User: How does a small protein hold on to a surface made of helices, where a greasy strip of phenylalanine, leucine and valine runs between acidic residues on one side and basic ones on the other? Too much grease wastes the charges, and too much charge leaves the strip uncovered. The target is the DUF1476 domain-containing protein from Aureimonas sp. AU20, perhaps one domain of it.
Target sequence: MPRGPRVPDPVGQEEEKMSIFPDREAAFEQKFVHDEEVAFLVRMARERRFGLWAAGRMGQDEEAAAAYARSLVKGALDGKTDAELLAEVQRDLAARGVSASPTELQQAMLQAETGARTQVMGADPSALDRR
The binder is a 71-residue minibinder with three helices.
Starting binder sequence: MPLTPEERRRRALARAARRFLAELFGEPPPSSETLTDDEWIDRGVENADSILALKILFAARVAKRARREEQ

The predicted pose of the binder on its target:
Amino acid sequence: MPRGPRVPDPVGQEEEKMSIFPDREAAFEQKFVHDEEVAFLVRMARERRFGLWAAGRMGQDEEAAAAYARSLVKGALDGKTDAELLAEVQRDLAARGVSASPTELQQAMLQAETGARTQVMGADPSALDRR
Amino acid sequence: MPLTPEERRRRALARAARRFLAELFGEPPPSSETLTDDEWIDRGVENADSILALKILFAARVAKRARREEQ
Repeated sequence: MPRGPRVPDPVGQEEEKMSIFPDREAAFEQKFVHDEEVAFLVRMARERRFGLWAAGRMGQDEEAAAAYARSLVKGALDGKTDAELLAEVQRDLAARGVSASPTELQQAMLQAETGARTQVMGADPSALDRR
Repeated sequence: MPLTPEERRRRALARAARRFLAELFGEPPPSSETLTDDEWIDRGVENADSILALKILFAARVAKRARREEQ
């Protein structure tokens, strides 16, 4: 017979709902919610970090750089795609006479993504899981 | 009538967002005192490394979207 070991959780076993073994549907939903939250936080932090990088290349002071980064985050929340946000940054750099190769933009975005993931997943346990 | 997997995920997300806001504020915030998306962005961006502010923004947007879809 191809069947493996039987799971001891028969249908309708209500006492087991309160046990240390949550059902698979609840676990799947918890993972989905967690993954959606992480994706959102990483995306917002990444766009902020990338905006700060671009503002630095444009020679903006701290206050102006923060405002620039804020505008990218607001654009992301208003439905701009990552490609649209990147194109906006490229235009802004060009308008300020700043040359950034495709390789430099790619490296800056990779660094922004890495920093965002560290901020959300590695450096703040309360952002990932509260026991 | 069974929910599609996508609908079930959206409902799970909305429940989690409302629970998170209730845990922080005791009740869902009153609508007259709920900050707009722009106000939450301002708080989150100004506190650059505040993951909590971004979590509140996320939950508020999820809850707002869920209310619109229920109408």
How does it sit on the target?

Expert: All of this is in silico: the structures are modelled, and each outcome is a model's judgement of the interface, not a measurement. Binder helix 3 covers the greasy strip, with F58 against target E36, E37 and F40, L57 against F40 and L77, and K55 along E37 and L41. Helix 1 lays L13 on V33 and E36, while R15 forms a salt bridge with E29. Helix 2 faces the basic side: D38 pairs with K74, D42 pairs with R70, and V45 rests on R70 and V73.

User: The first step makes two mutations in helix 3, L54I and F58W. L54 only grazes target F40, L41 and M44, while F58 is in full contact with E36, E37 and F40. What does the larger aromatic do there, alongside a branched residue at 54?

Expert: Predicted affinity decreases sharply, so the working design stays as it is. The model can't place this variant reliably, which leaves no new contacts to read. Tryptophan is bulkier than phenylalanine and may not fit here, but L54I could equally be at fault.

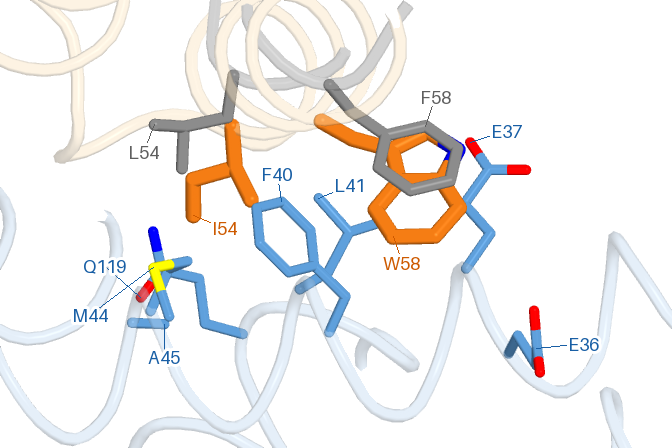
Close-up of F58W and L54I near target E36, E37, F40, L41 and M44, with the old side chains in gray, the new ones in orange and the target in blue. Only one of the repeated predictions is pictured each time, with dashes for its possible hydrogen bonds; some don't hold up in repeat predictions, and the text doesn't count them.

User: Now F58L alone, on the same working design. It keeps the position greasy but removes the ring that touches E36, E37 and F40.

Expert: It is strongly disfavored by the calculation, and F58 stays. No dependable pose comes with it. Since this is a single mutation, the loss belongs to it: leucine is smaller and has no aromatic face, so it probably covers F40 less well.

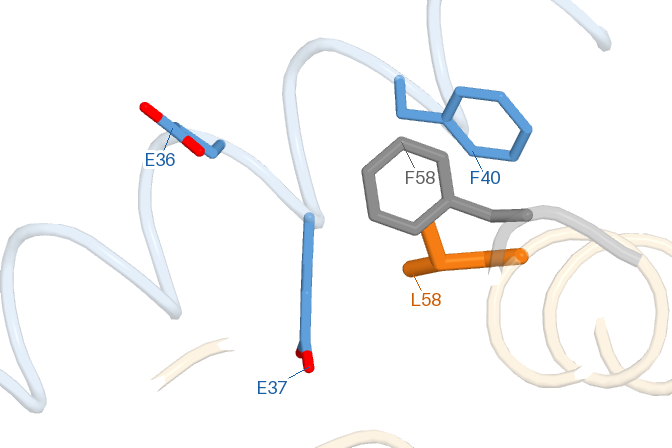
Close-up of F58L beside target E36, E37 and F40.

User: What about a charge at that position? This step pairs F58R with R15A in helix 1. R15 holds the salt bridge to E29, and F58 touches two glutamates as well as F40.

Expert: The pair is predicted to bind much worse, and neither mutation is kept. The new interface can't be modelled with confidence. R15A removes a charge that E29 can pair with, and F58R gives up an aromatic ring beside F40. Either could account for the drop, and the step can't separate them.

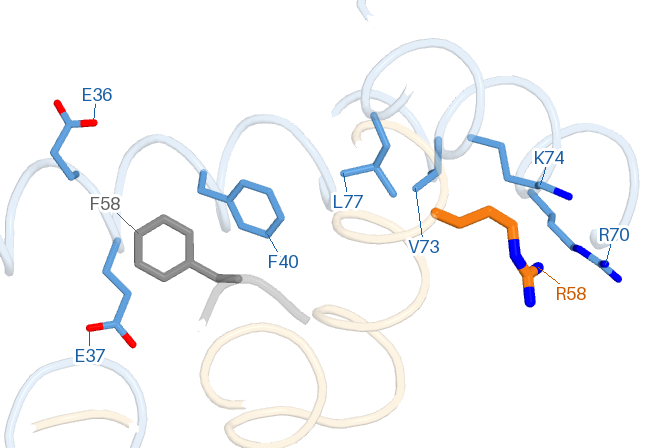
Close-up of F58R, laid onto the earlier design's pose, near target E36, E37 and F40.

User: Next come D49N, in the loop before helix 3, and L54H. D49 lies at the fringe of contact with target R48 and Q119, and L54 does the same with F40, L41 and M44.

Expert: Another large predicted loss, so both positions revert. There is no trustworthy pose to compare. D49N removes a negative charge near R48, and L54H puts a polar ring near greasy residues. Both are plausible costs, though neither is isolated.

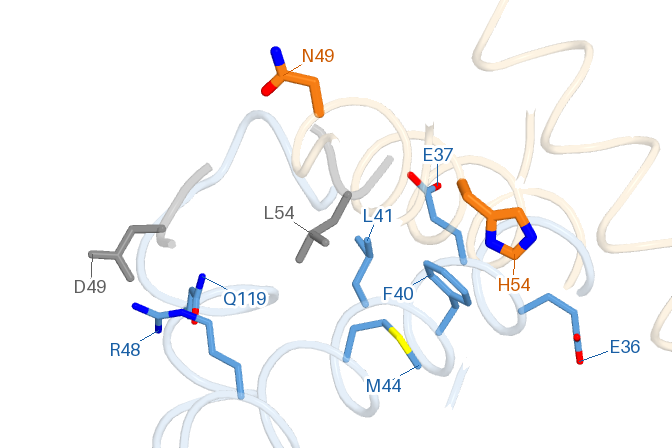
Close-up of D49N and L54H, laid onto the earlier design's pose, near target F40, L41, M44, R48 and Q119.

User: L13P is a single mutation in the middle of helix 1, where L13 rests on V33 and E36. Proline is still nonpolar, so does it serve?

Expert: It is predicted to bind worse, and L13 remains. The variant's placement is too uncertain to give contacts. The likely reason is the backbone: proline disrupts helices, and this residue has to be presented from one.

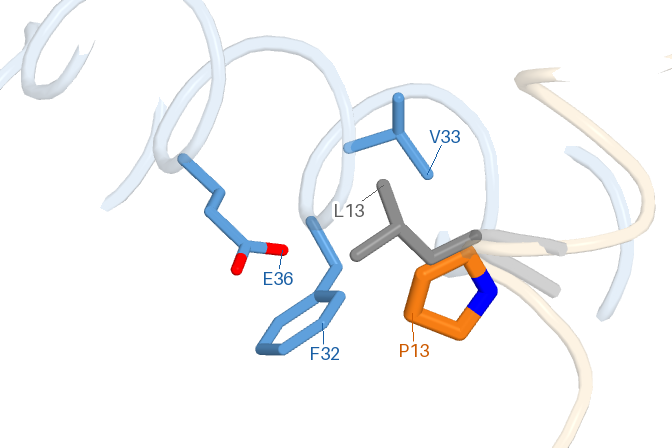
Close-up of L13P beside target F32, V33 and E36.

User: Three mutations come together here: R8E, I51A and K55L. R8 skims E29, I51 sits on Q119 and V120, and K55 lies along E37 and L41.

Expert: Predicted affinity decreases, and the working design is unchanged. No firm pose emerges. R8E sets a negative charge near the negative E29, I51A trims a greasy contact, and K55L drops a positive charge beside E37. Any of these might hurt, and the blame can't be divided.

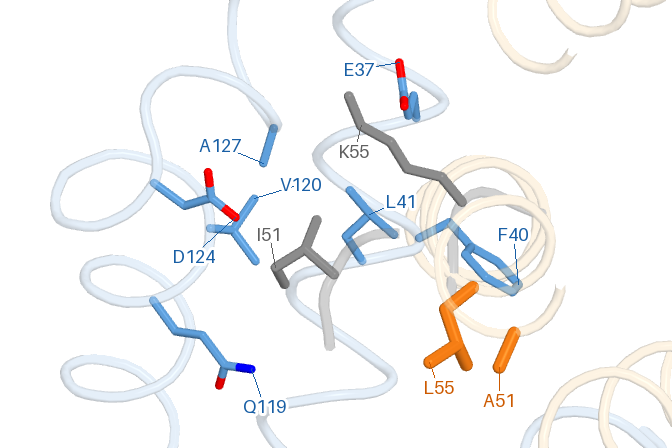
Close-up of I51A and K55L, laid onto the earlier design's pose, near target E37, L41, Q119 and V120.

User: Another triple: A12N, L13M and R61Y. A12 touches E29, and L13 touches V33 and E36. R61, near the end of the contact surface on helix 3, lies on L77 and its side chain hydrogen-bonds to the L77 backbone.

Expert: The calculation disfavors it, so all three revert. The model does not settle on a reliable arrangement. R61Y loses the arginine's charge and L13M replaces a well-placed leucine, but with three changes at once the cause stays open.

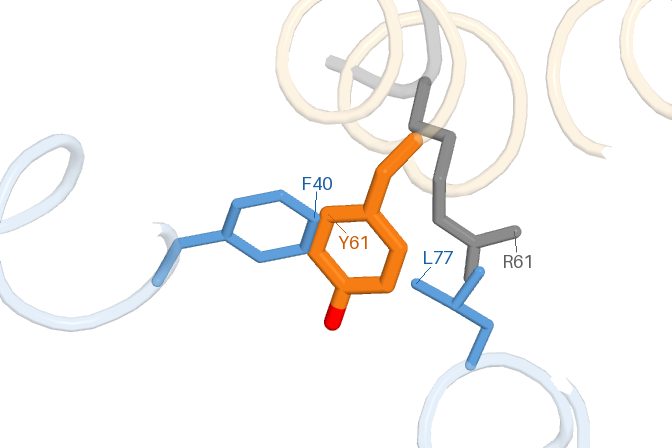
Close-up of R61Y beside target F40 and L77.

User: A48D and K55I are next. A48 is a loop residue touching target R48, so an aspartate there looks like a natural partner. K55 still lies on E37 and L41.

Expert: Even so, the pair is predicted to bind much worse, and it is dropped. With no confident model, we can't tell whether D48 ever meets R48. K55I removes the positive charge near E37, which may outweigh any gain, but that is a guess about a joint result.

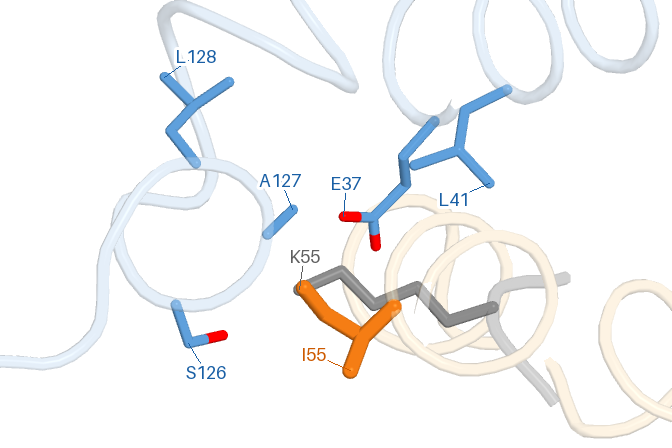
Close-up of K55I, laid onto the earlier design's pose, near target E37 and L41.

User: Then take position 55 by itself. K55N swaps the long, charged chain on E37 and L41 for a short, polar one.

Expert: This single mutation brings a large predicted loss, and K55 stays. The variant has no dependable pose. Asparagine has neither lysine's charge for the E37 side nor its long carbon chain for L41.

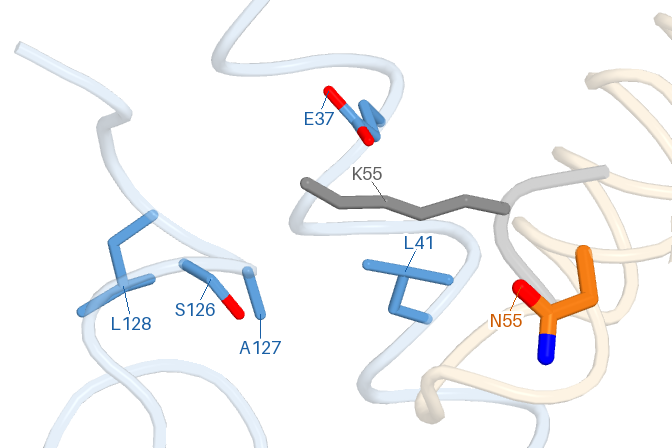
Close-up of K55N, laid onto the earlier design's pose, near target E37 and L41.

User: Moving to helix 2, V45L adds a little greasy bulk where V45 rests on R70 and V73.

Expert: It is favored by the calculation, and L45 enters the working design. The new side chain touches the same two residues, while the nearby salt bridge between D42 and target R70 disappears from the model. The larger leucine probably fills this spot better, by enough to offset the lost pairing.

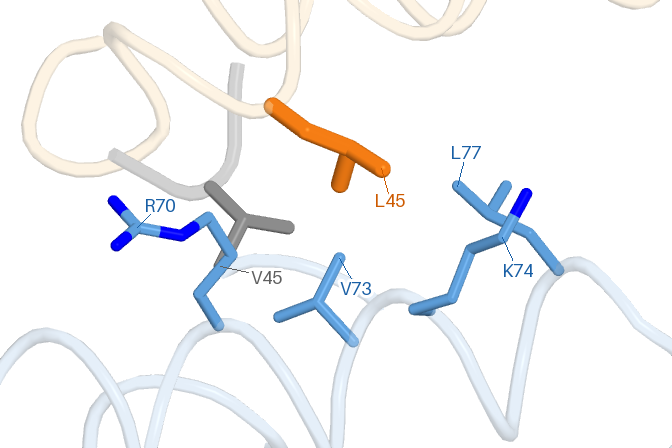
Close-up of V45L, with the old binder laid onto the new pose, near target R70, V73, K74 and L77.

User: With L45 in place, the step is R61F alone. R61 has its hydrogen bond to the L77 backbone and its contact with the L77 side chain.

Expert: Predicted affinity hardly moves, so the working design keeps R61. F61 reaches both F40 and L77. It seems that a new aromatic contact with F40 roughly pays for the lost hydrogen bond.

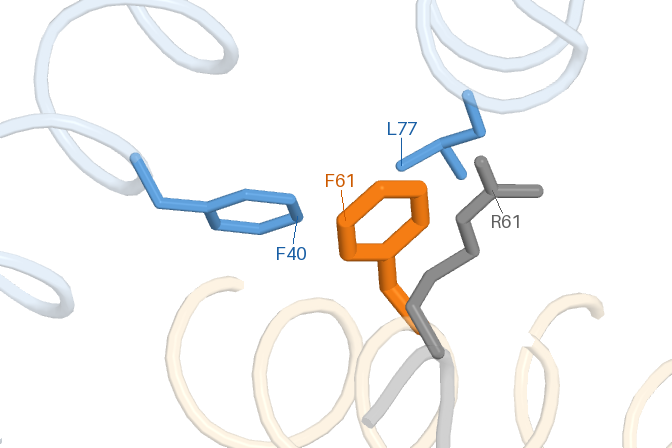
Close-up of R61F beside target F40 and L77.

User: L35W lies in a loop, and L35 has no lasting contact with the target. Can a change there matter at all?

Expert: It can: the predicted loss is large, and L35 stays. The variant has no reliable pose, and the contacts don't explain the result. The bulk of tryptophan may disturb the binder's own packing, though that is only an inference.

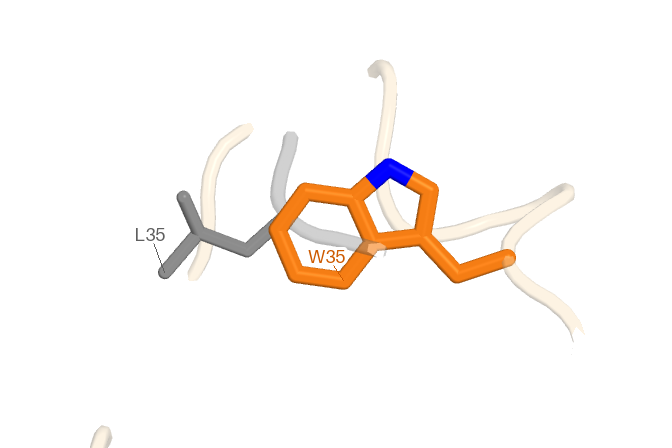
Close-up of L35W, laid onto the earlier design's pose, with no target residue near enough to be drawn.

User: Back to 55, with K55A. It keeps the helix but cuts the side chain on E37 and L41 to a stub.

Expert: It is strongly disfavored by the calculation, and the lysine remains. Again there is no pose to trust. Alanine lacks both length and charge, the same two things asparagine failed to supply.

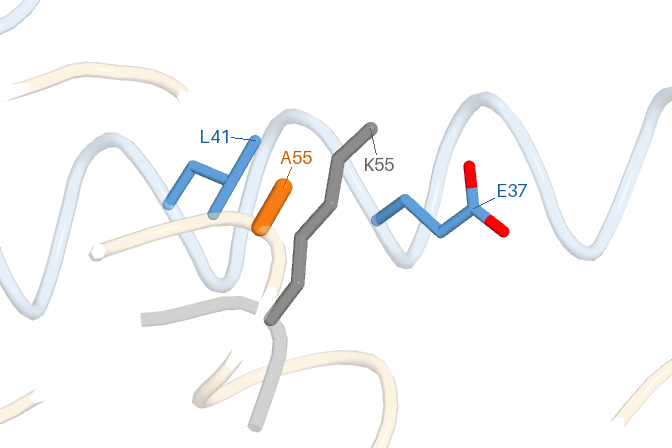
Close-up of K55A beside target E37 and L41.

User: Now a triple, A12I, A48L and R61F. A12 touches E29. The backbone of A48 currently hydrogen-bonds to target R48. R61 has its hydrogen bond and packing at L77.

Expert: Together they are predicted to bind better, and all three join the working design. I12 spans E29 and F32, L48 covers R48, R70 and V73, and F61 lies on F40 and L77. The loop backbone now hydrogen-bonds to Q119, and L54 and K55 shift their contacts slightly. More greasy surface is the likely theme. R61F did little alone, so the gain may rest on the other two or on the combination.

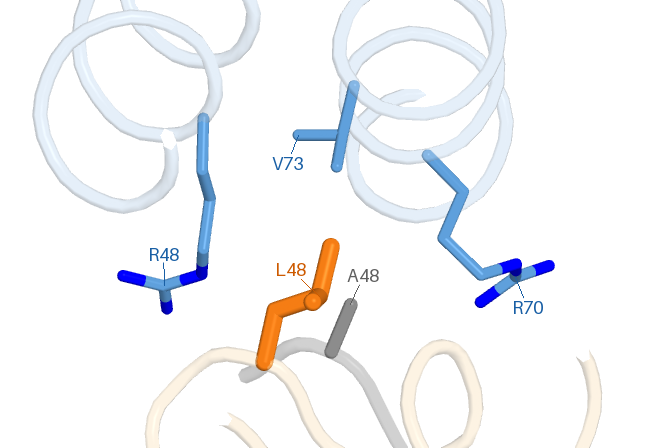
Close-up of A48L near target R48, R70 and V73.

User: On that design come D49E, L54I and F61Q. D49 is at the margin of R48 and Q119, L54 touches L41, and F61 sits on F40 and L77.

Expert: Predicted affinity falls steeply, and none of the three is kept. The model offers no sound pose. F61Q puts a polar side chain where an aromatic one met two greasy residues, which is a reasonable suspect, but the other two can't be cleared.

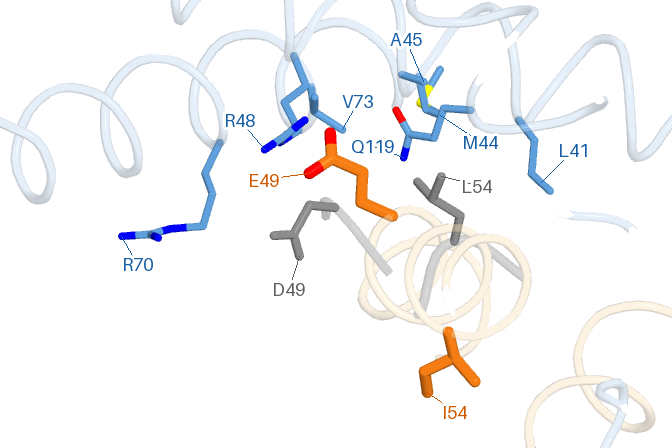
Close-up of D49E and L54I, laid onto the earlier design's pose, near target L41, M44, R48 and Q119.

User: F58W returns, this time with E7Q instead of L54I. E7 has no steady target contact, and F58 still rests on E36, E37 and F40.

Expert: This pair is predicted to bind better, so Q7 and W58 are carried forward. W58 now meets V33, E37 and F40, while L54 loses its contact with L41 and K55 its contact with E37. The broad aromatic ring probably covers more of the greasy strip. Both the partner mutation and the surroundings differ from the first attempt, so neither can be named as the reason it now works, and E7Q may contribute too.

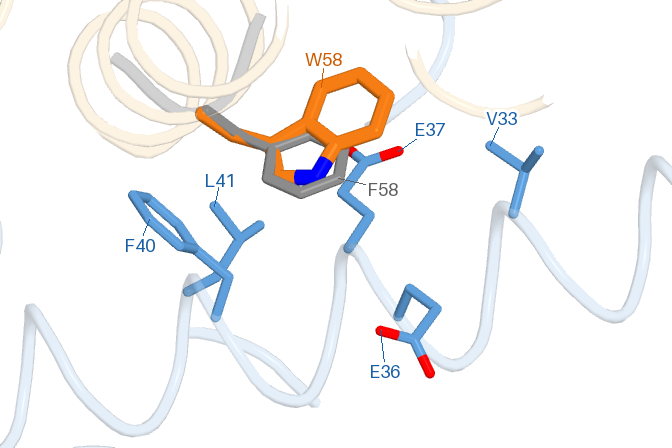
Close-up of F58W near target V33, E36, E37, F40 and L41.

User: D49E and L57I are next. D49 remains on the fringe of R48 and Q119, and L57 sits on F40 and L77.

Expert: The calculation disfavors the pair, and the working design holds. The pose is readable here: E49 gains a backbone hydrogen bond to Q119, and I57 still touches F40 and L77. The contacts therefore don't explain the loss. Isoleucine's different shape may fit less well, but D49E is also in play.

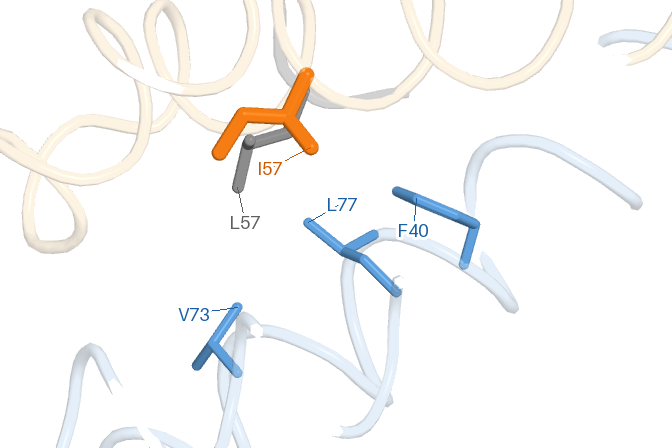
Close-up of L57I beside target F40, V73 and L77.

User: L35W appears again, now with R68E near the end of helix 3. Neither original residue has a steady target contact.

Expert: It is predicted to bind far worse, and both revert. No reliable pose is available. L35W was just as costly alone, so it is the likelier culprit, while the effect of R68E stays unknown.

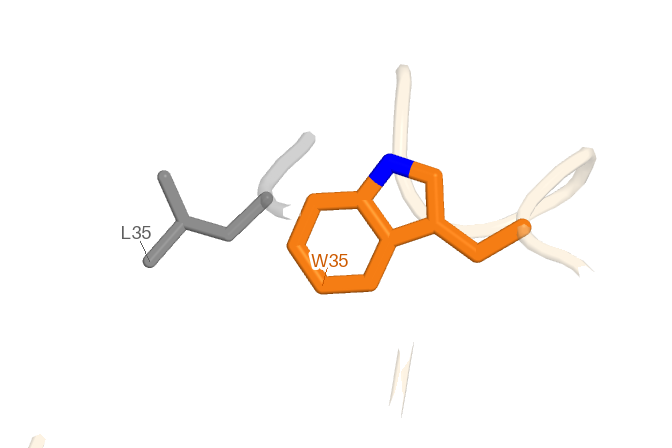
Close-up of L35W, laid onto the earlier design's pose, with no target residue near enough to be drawn.

User: What of R10D in helix 1 with A63I in helix 3? R10 and A63 both lack steady contact with the target.

Expert: Predicted affinity increases, and both enter the working design. D10 and I63 don't touch the target steadily either, so the contacts give no reason. An effect on the binder's own stability or overall charge is possible, but nothing here shows it.

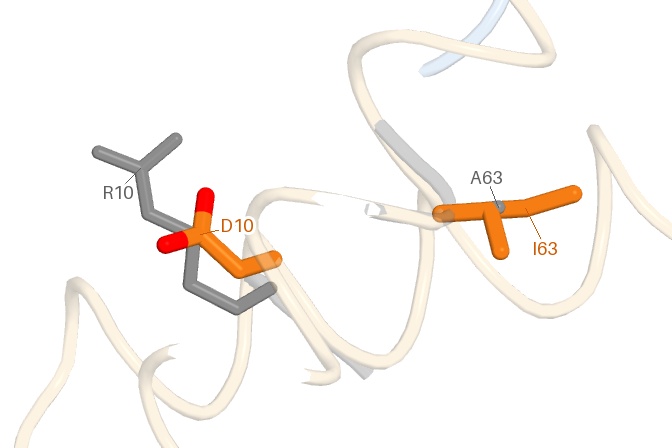
Close-up of R10D and A63I, with no target residue near enough to be drawn.

User: So which design comes out best overall?

Expert: The one that now holds all the carried mutations: E7Q, R10D, A12I, V45L, A48L, F58W, R61F and A63I. It is predicted to bind far better than the start, with a confidently modelled interface, though whether it really binds is unknown.
Final binder sequence: MPLTPEQRRDRILARAARRFLAELFGEPPPSSETLTDDEWIDRGLENLDSILALKILWAAFVIKRARREEQ

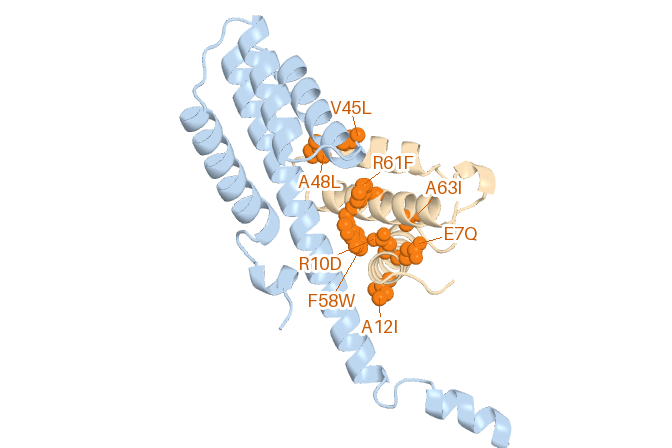
The whole final complex, with the target in pale blue, the binder in pale orange and the side chains that differ from the start as orange spheres.

User: What does this target want from a binder?

Expert: The predictions favor a greasy core with a few well-placed charges. At 58, facing F40, they favor a large aromatic: leucine fails alone, and arginine fails in company. Tryptophan depends on its setting, having failed once and succeeded once, each time with a partner. Position 61 accepts arginine or phenylalanine about equally when tested alone, whereas glutamine and tyrosine appear only in losing groups.

At 45, leucine beats valine by R70 and V73. Larger greasy residues at 12 and 48 look helpful, but they were tested together. Leucine suits 13, where proline in the helix is costly. Leucine at 57 and isoleucine at 51 also look worth keeping, though their replacements were never tested alone.

Keep lysine at 55: asparagine and alanine each lose badly on their own, and leucine and isoleucine lose in groups. R15 keeps its salt bridge to E29 in the final model, and its only replacement came in a losing pair. Finally, avoid tryptophan at 35. Residues that never touch the target can still decide the prediction.